The surface of bacterial cytidine deaminase covered by this antibody Fv consists of an N-terminal helix and the strands and loops on either side of it. The structures and binding effects described here are all computed, and none is measured.

Target sequence: MAQLDVNTLIGAAIAARNLAYAPYSRFQVGAAVLSSSGRIFSGGNIENASYPLAMCAERVAIYSAYAAGECELQALAVVTPTSDVASPCGACRQVILELAPHARIILLNLTGAIRYTSPNELLPYGFGPAQLNDQ

Starting design: VH: QVQLVQSGAEVKKPGSSVKVSCKASGGNFRFTIIHWVRQAPGQGLEWMGEILLVLDETDYNQRFKGRVTITADESTSTAYMELSSLRSEDTAVYYCARTLLENPGHYFDIWGQGTLVTVSS VL: DIVMTQTPLSLSVTPGQPASISCRSSQSLVNPNGRTFLHWYLQKPGQSPQLLIYEASKRFSGVPDRFSGSGSGTDFTLKISRVEAEDVGVYYCMQSLENPFTFGQGTKLEIK

A model of the two together, with the target as the first chain:
Amino acid sequence: MAQLDVNTLIGAAIAARNLAYAPYSRFQVGAAVLSSSGRIFSGGNIENASYPLAMCAERVAIYSAYAAGECELQALAVVTPTSDVASPCGACRQVILELAPHARIILLNLTGAIRYTSPNELLPYGFGPAQLNDQ
Amino acid sequence: QVQLVQSGAEVKKPGSSVKVSCKASGGNFRFTIIHWVRQAPGQGLEWMGEILLVLDETDYNQRFKGRVTITADESTSTAYMELSSLRSEDTAVYYCARTLLENPGHYFDIWGQGTLVTVSS
Amino acid sequence: DIVMTQTPLSLSVTPGQPASISCRSSQSLVNPNGRTFLHWYLQKPGQSPQLLIYEASKRFSGVPDRFSGSGSGTDFTLKISRVEAEDVGVYYCMQSLENPFTFGQGTKLEIK
């Protein structure tokens, strides 16, 4: 992954916080994914008055890539406004494991604290396509 | 206002090294990319490399064949460019320049005032 | 390396008249998202460069609207609708699509 792609990916995630619809929590998260073609897809979290219908920024970004036919994801960056680097929720970890299984995961906050991780580190023993195909 | 203030002019002998500083004031230094660009007398602009502050990652123009090292000190909001094995052809004004990481076009919105480095025997 | 070629290399303009500077790249400056990585800078005499136009056509904050940029792919143009004395200097195009970032040779604009 070229340095310019890393620069662009993190910048897109930071900017995507401004696209969040978070009137209930006021908690704006941004995320961006880099596909193997070099395209970047981003999104902020999208809340709903019915809280279970809310969509995390990570999933907005991943689904946007898939909707454009870009399914080979190399990296995911997530920016949270927390005092420490926040990890993705359990639902997002499952989505990342299946839809971005080889992606490098970069988690950041607004002060520049950073954590590198992987889909398998986020969700050990996760259920994925291999478990379905074991039939 | 955001400014980039560079260290003063230097006179160096061939074979030595020079280290130019670039101090940022204002803004969030950590969410920037600091670039180094040089300009030989009467000549155009040549990009030397960059440092992505949030990851502490560098990227260099291969023309310099490992002679350039770019570093930063976040506690002082200062970036540094060190050029080793100096030659007379390295006589130039050295600029630092900034890209805001959130701006996807990788353009330089703020430039330092420049530092003249003269290499003479 | 992406080669950036500016024409003309020197331009002498009567105050109040238009000016046009061409920049050509050896390959497309459009990335997979459709963004163009071509920017214009002005270096006034004795000063460091300053940003005029980014992403081919977007005017940077504080830049007069007599400056405009156009073009796509490999061919780009900077236009000044009415040249003023303060516009004197050397104009550079730059690509930021790939390492190394590269500049055109520069176009020196003078008032005649």
């Amino acid at each position: 992954m070229a340095q310019l792609d890393v620069n662009t990916l993190i910048g897109a995630a930071i900017a995507a916080r401004n696209l969040a619809y978070a009137p209930y929590s006021r908690f704006q998260v941004g995320a961006a994914v880099l596909s193997s073609s070099g395209r970047i897809f981003s999104g902020g979290n999208i809340e709903n008055a019915s809280y279970p219908l809310a969509m995390c920024a990570e999933r907005v970004a991943i689904y946007s890539a898939y909707a454009a036919g870009e399914c080979e994801l190399q990296a995911l960056a997530v920016v949270t406004p927390t005092s420490d680097v926040a990890s993705p929720c359990g639902a997002c970890r499952q989505v990342i494991l299946e839809l971005a299984p080889h992606a490098r995961i970069i988690l950041l906050n607004l002060t520049g604290a950073i954590r590198y991780t992987s889909p398998n580190e986020l969700l050990p023993y996760g259920f994925g396509p291999a478990q379905l195909n074991d039939q | 206002q955001v400014q980039l203030v560079q260290s003063g002019a230097e006179v160096k002998k061939p074979g030595s090294s020079v280290k130019v500083s670039c101090k940022a004031s204002g803004g969030n230094f950590r969410f920037t990319i600091i670039h180094w660009v040089r300009q030989a007398p009467g000549q155009g602009l040549e990009w030397m490399g960059e440092i992505l502050l949030v990851l502490d990652e560098t990227d260099y123009n291969q023309r310099f064949k490992g002679r350039v090292t770019i570093t930063a000190d976040e506690s002082t909001s200062t970036a540094y460019m060190e050029l080793s094995s100096l030659r007379s052809e390295d006589t130039a004004v050295y600029y630092c320049a900034r890209t805001l990481l959130e701006n996807p076009g990788h353009y330089f919105d703020i430039w330092g005032q420049g530092t003249l480095v003269t290499v003479s025997s | 390396d992406i080669v950036m070629t500016q024409t003309p290399l020197s331009l002498s303009v009567t105050p109040g008249q238009p000016a046009s500077i061409s920049c050509r790249s050896s390959q497309s400056l459009v990335n997979p998202n459709g963004r163009t990585f071509l920017h214009w800078y002005l270096q006034k005499p004795g000063q460091s460069p300053q940003l005029l136009i980014y992403e081919a056509s977007k005017r940077f904050s504080g830049v007069p609207d007599r400056f405009s940029g156009s073009g796509s792919g490999t061919d780009f143009t900077l236009k000044i609708s009415r040249v003023e004395a303060e516009d004197v200097g050397v104009y550079y195009c730059m690509q930021s699509l790939e390492n190394p970032f590269t500049f055109g040779q520069g176009t020196k604009l003078e008032i005649k």

Binder residues carry the prefix H: or L: for the heavy or light chain, and target residues have none. Numbering is sequential along each chain and follows no antibody scheme.

In the starting design, the first running best, CDR-H3 lies along the helix from L4 to I14. CDR-H1 and CDR-H2 reach the loop and strand around G112, while CDR-L1 meets the strand from G38 to I40.

The binder bearing N to F at position L:33 is predicted to engage the target far less tightly than the running best does. In CDR-L1, the asparagine rests against R39 and hydrogen-bonds to the backbone of I40. Phenylalanine cannot make that bond, a plausible cause, although the variant cannot be placed reliably on the target.

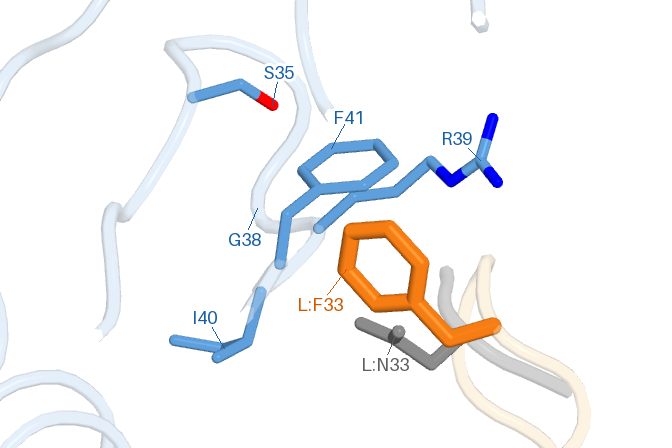
N to F at position L:33, overlaid on the earlier pose, with the old side chain gray, the new one orange and target residues including R39 and I40 blue. Only one of the repeated predictions is pictured each time, with dashes for its possible hydrogen bonds; the discussion ignores those that don't recur across predictions.

By the model's reckoning, the variant with H to W at position H:106 is a far weaker binder than the running best. This CDR-H3 histidine touches L4 and hydrogen-bonds to T8. The variant yields no trustworthy pose, so crowding of the helix by the larger indole is only an inference.

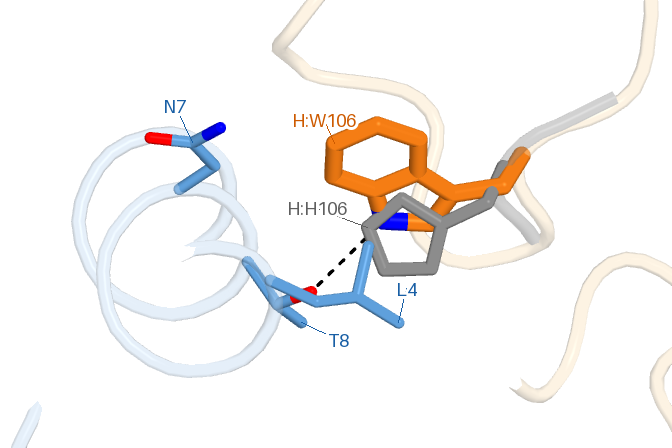
H to W at position H:106, beside target residues L4, N7 and T8.

The variant combining F to L at position H:31 with P to I at position H:104 shows much better predicted binding and becomes the running best. In CDR-H1, leucine keeps the contacts with L110 and G112 but gives up I14. In CDR-H3, where proline made no steady contact, isoleucine lies against T8, G11 and A12. Glycine and alanine leave a shallow patch on a helix, which a branched hydrocarbon could cover well. Elsewhere, H:L52 gains N7 and H:V54 gains I114, while H:E57 loses its hydrogen bond to Q3. This comparison cannot divide the credit between the substitutions.

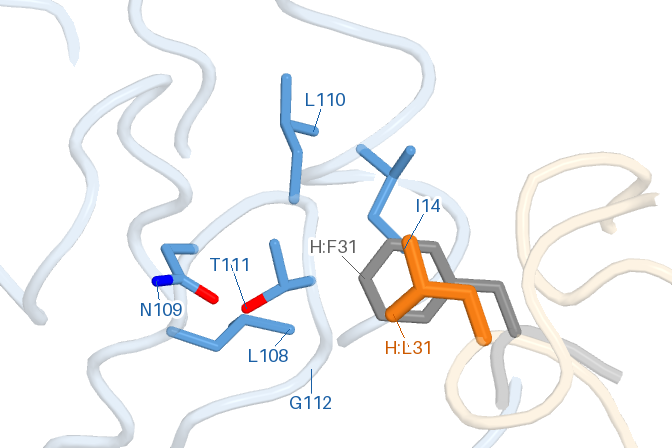
F to L at position H:31, with target residues including I14, L110 and G112.

The binder with H to Y at position H:106 is a weaker predicted hit than the running best. Tyrosine still touches L4 and N7, but leaves T8 and hydrogen-bonds to N7 instead. Contacts with Q3 and I14 also pass between binder residues, suggesting that the longer ring shifts the fit along the helix.

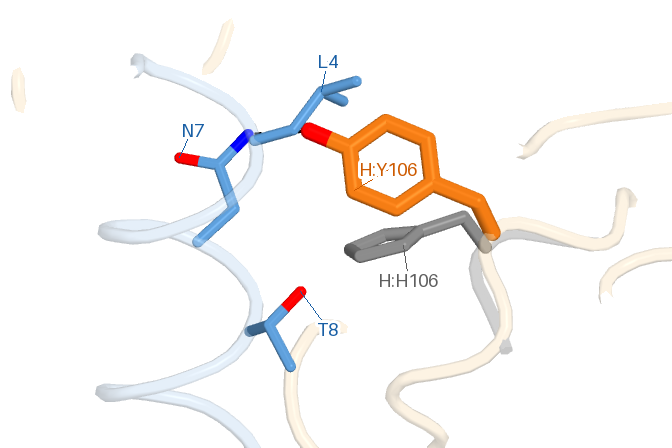
H to Y at position H:106, beside target residues L4, N7 and T8.

The binder bearing N to Y at position L:99 is expected to engage the target more tightly than the running best does, and the substitution is carried forward. The CDR-L3 asparagine only grazed L4, whereas tyrosine settles against it and hydrogen-bonds to N7. The ring probably supplies the reach and nonpolar surface needed to cover that leucine.

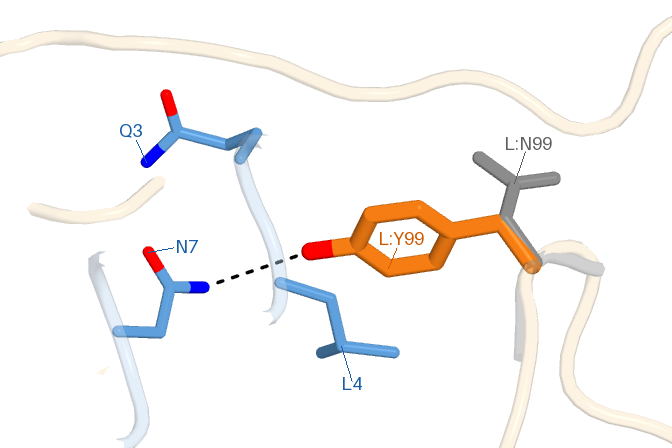
N to Y at position L:99, near target residues Q3, L4 and N7.

By the model's reckoning, L to V at position H:31 together with I to M at position H:104 makes a far weaker binder. The shorter valine loses G112 and scarcely reaches L110, and H:N28 leaves T111. Methionine retains the contacts with G11 and A12. The visible losses thus lie in CDR-H1, but either substitution could contribute.

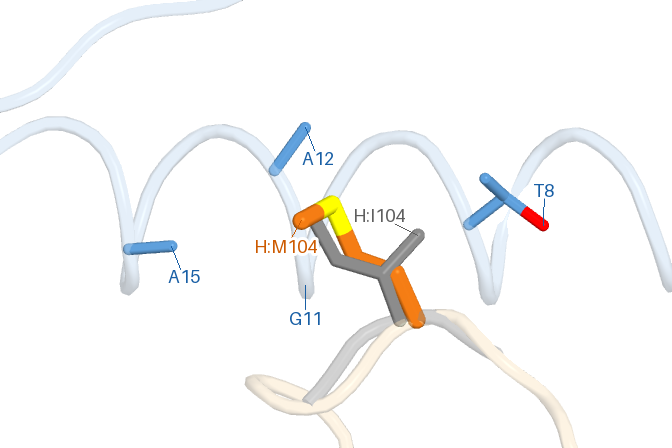
I to M at position H:104, with target residues T8, G11, A12 and A15.

The variant with L to F at position H:31 shows poorer computed binding. Phenylalanine adds I14 to the contacts with L110 and G112, yet H:N28 loses T111 and H:V54 loses I114. This reversal isolates a preference for leucine, perhaps because the ring holds neighbouring binder residues away from the target.

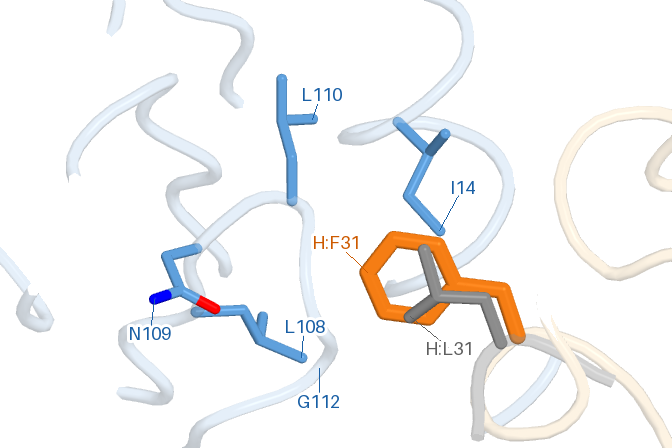
L to F at position H:31, with target residues including I14, L110 and G112.

The binder with L to Y at position H:101 is modelled as a far weaker hit than the running best. This CDR-H3 leucine lies against N7 and I14, while tyrosine meets N7 and I10. H:E50 also loses its bond to N7, and H:L55 leaves I114 and Y116. The space over the helix may be too confined for a rigid ring with a polar tip.

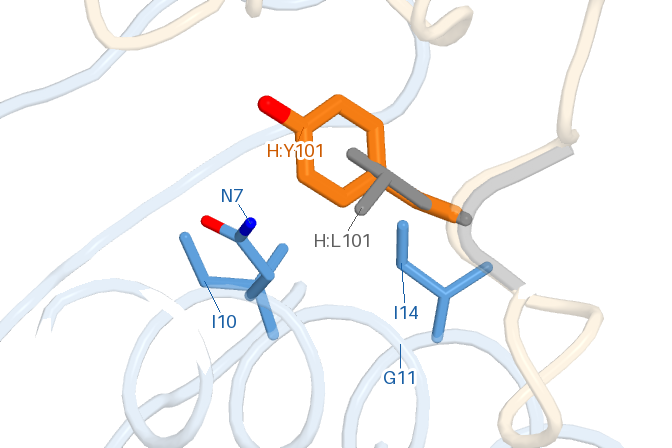
L to Y at position H:101, with target residues N7, I10, G11 and I14.

The binder bearing P to A at position L:32 is predicted to engage the target about as tightly as the running best does. Both residues contact G38 and R39, so the proline ring appears dispensable in this part of CDR-L1. With no clear gain, proline stays.

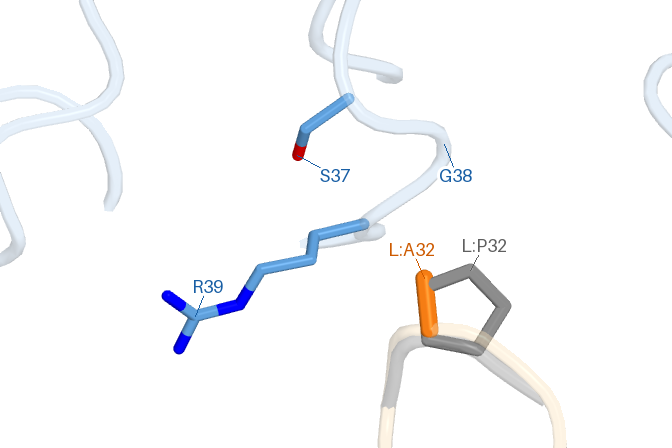
P to A at position L:32, beside target residues S37, G38 and R39.

By the model's reckoning, the variant with I to T at position H:33 is about as good a binder as the running best, and it is not retained. This CDR-H1 position largely withdraws from N7, and L:Y99 loses its bond to the same residue. A new contact between H:L31 and I14 and a hydrogen bond between H:E50 and Q3 may compensate.

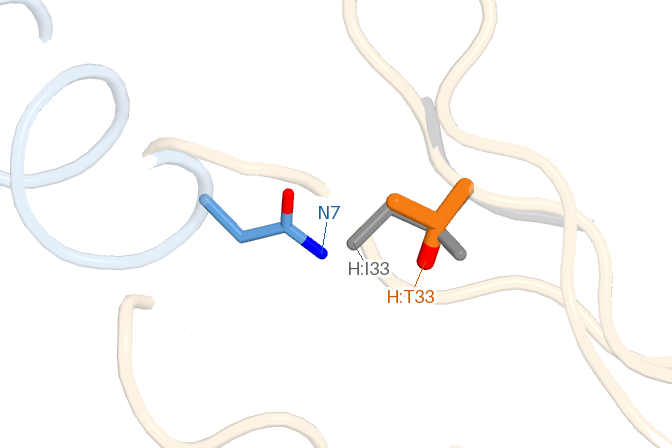
I to T at position H:33, beside target residue N7.

The variant with N to V at position L:33 shows much poorer predicted binding. Valine preserves the contact with R39 but not the hydrogen bond to the I40 backbone, and L:P32 parts from G38. As with phenylalanine, the likely difficulty is that a nonpolar side chain cannot satisfy the strand's polar backbone.

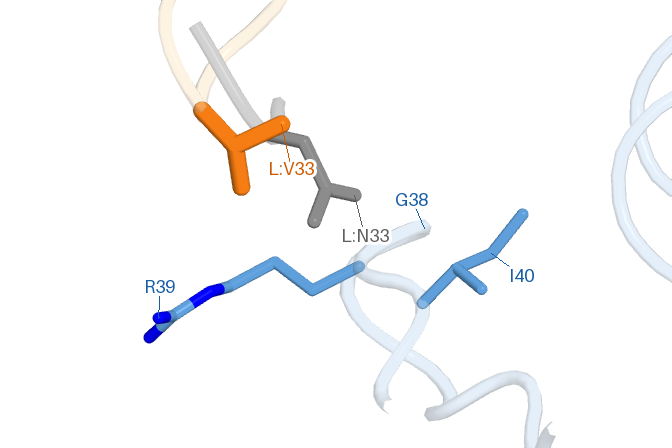
N to V at position L:33, with target residues G38, R39 and I40.

The binder with H to G at position H:106 is computed to be a comparable hit to the running best, which stays unchanged. Histidine touches L4 and N7 and bonds to T8, whereas glycine makes no lasting contact. The contacts do not explain this tolerance. Taken with tyrosine and tryptophan, it suggests that excess bulk matters more here than the bond to T8.

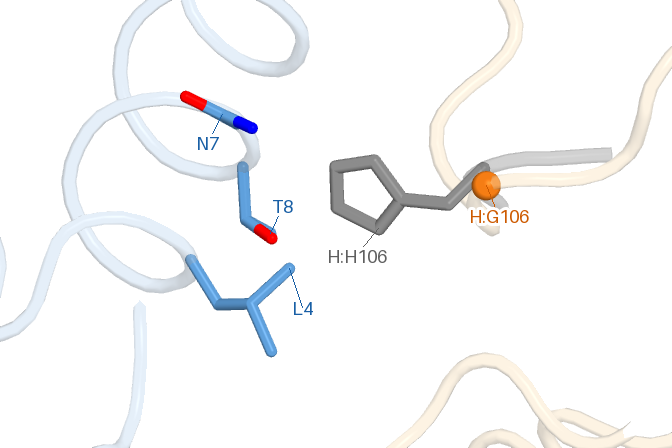
H to G at position H:106, beside target residues L4, N7 and T8.

The binder bearing both I to V at position H:104 and H to G at position H:106 is expected to engage the target about as tightly as the running best does. Glycine again gives up the histidine's contacts, while valine loses A12 but still covers G11. A smaller branched side chain apparently suffices on this patch, although neither substitution is kept.

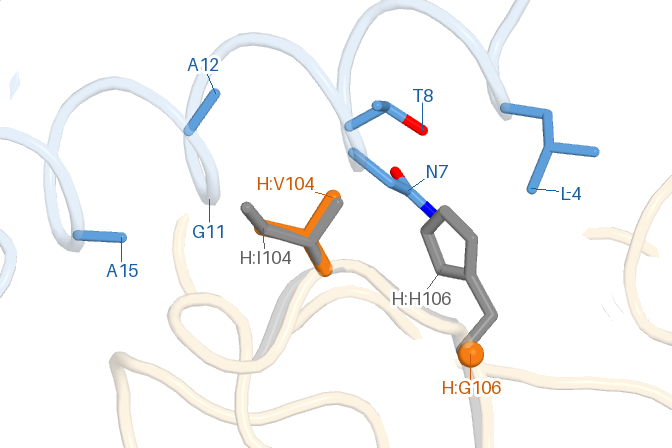
I to V at position H:104 and H to G at position H:106, with target residues including L4, T8, G11 and A12.

By the model's reckoning, R to Y at position H:30 combined with P to W at position L:32 gives a far weaker binder. In CDR-H1, arginine touches G112 and bonds to its backbone, whereas tyrosine spreads over L110 to G112 and bonds to the A113 backbone. Tryptophan keeps R39 and exchanges G38 for I40, while H:V54 moves from G112 and I114 to I10. Either ring might unsettle the fit, and their effects cannot be separated.

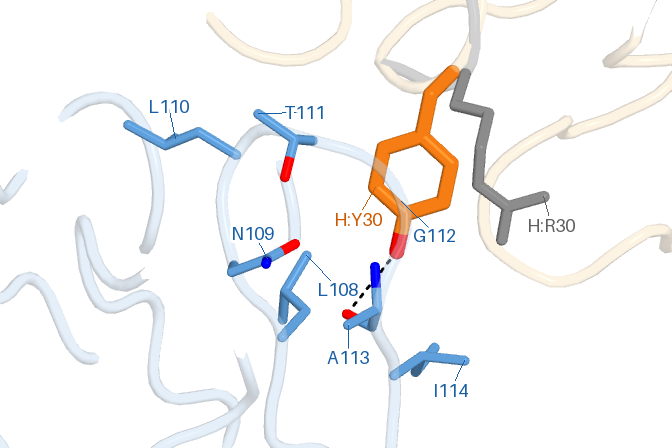
R to Y at position H:30, with target residues L108 to I114.

The variant with Y to R at position L:99 shows much poorer modelled binding. Tyrosine covers L4 and bonds to N7, but arginine only brushes them. L:F101 also loses L4, and H:E50 its bond to N7. A flexible, charged side chain is presumably a poor partner for the target's leucine.

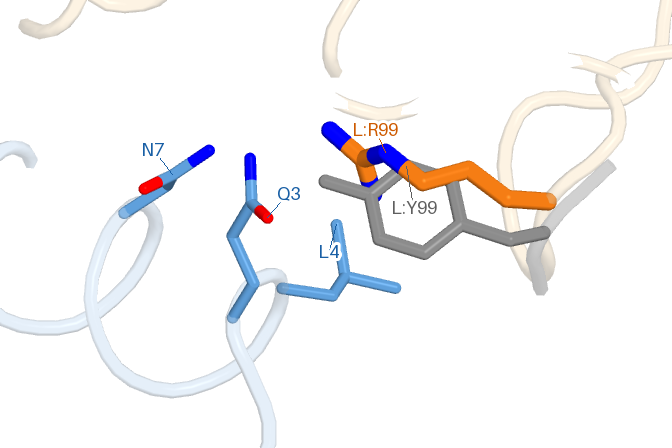
Y to R at position L:99, near target residues Q3, L4 and N7.

The binder with L to S at position H:52 is a stronger predicted hit than the running best and replaces it. The CDR-H2 leucine hardly reached Q3 and N7, whereas serine hydrogen-bonds to N7. H:E50 switches its bond from N7 to Q3, and H:L55 moves from I114 and Y116 to V6. A small hydroxyl side chain seems to suit these target amides better than a hydrocarbon does.

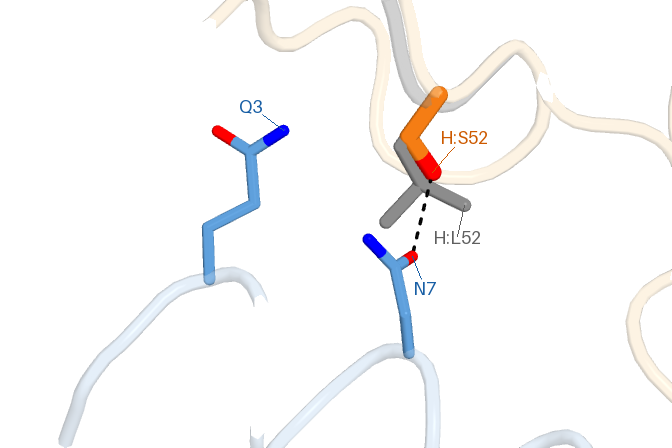
L to S at position H:52, beside target residues Q3 and N7.

The binder bearing E to Y at position H:57 is predicted to engage the target less tightly than the running best does. In CDR-H2, glutamate only skims Q3, while tyrosine lies against it and bonds to N7. Although other contacts also form, the bonds from H:S52 to N7 and H:E50 to Q3 disappear, and H:I33 leaves N7. Tyrosine may displace a more favorable polar arrangement.

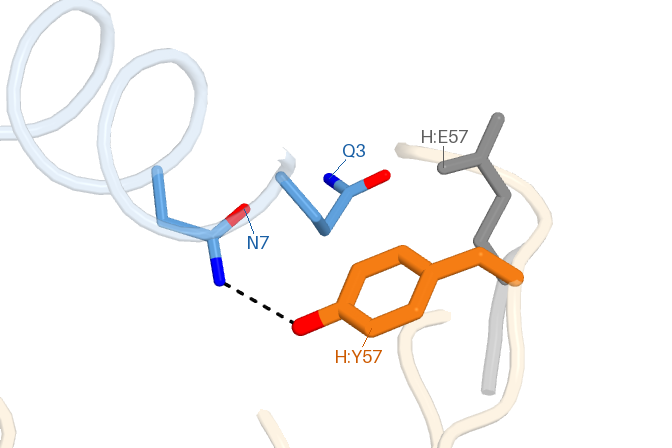
E to Y at position H:57, beside target residues Q3 and N7.

The best design overall carries F to L at position H:31, L to S at position H:52, P to I at position H:104 and N to Y at position L:99. Its interface is modelled with confidence, and its predicted binding is far better than that of the starting design.

Final design: VH: QVQLVQSGAEVKKPGSSVKVSCKASGGNFRLTIIHWVRQAPGQGLEWMGEISLVLDETDYNQRFKGRVTITADESTSTAYMELSSLRSEDTAVYYCARTLLENIGHYFDIWGQGTLVTVSS VL: DIVMTQTPLSLSVTPGQPASISCRSSQSLVNPNGRTFLHWYLQKPGQSPQLLIYEASKRFSGVPDRFSGSGSGTDFTLKISRVEAEDVGVYYCMQSLEYPFTFGQGTKLEIK

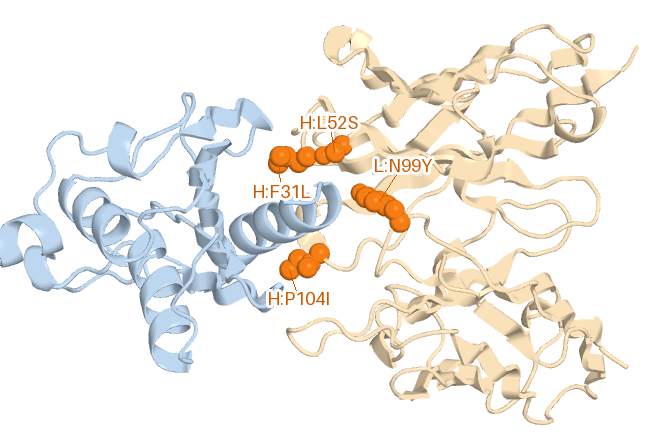
The final complex, with the target pale blue, the binder pale orange and the side chains that differ from the start as orange spheres.

Against this target, the predictions favor hydrophobic cover of the helix: an aromatic ring at L:99 over L4, leucine at H:101, and a branched aliphatic residue at H:104 over G11, though this last preference rests on paired substitutions. Leucine also suits H:31, against L110 and G112. The polar sites call for compact hydrogen-bonding partners, namely asparagine at L:33 for the I40 backbone and serine at H:52 for N7. Smaller residues are tolerated at L:32, H:33 and H:106. The predictions disfavor nonpolar residues at L:33, arginine at L:99, and large aromatic rings at H:31, H:57, H:101 and H:106, even where the ring makes new contacts of its own.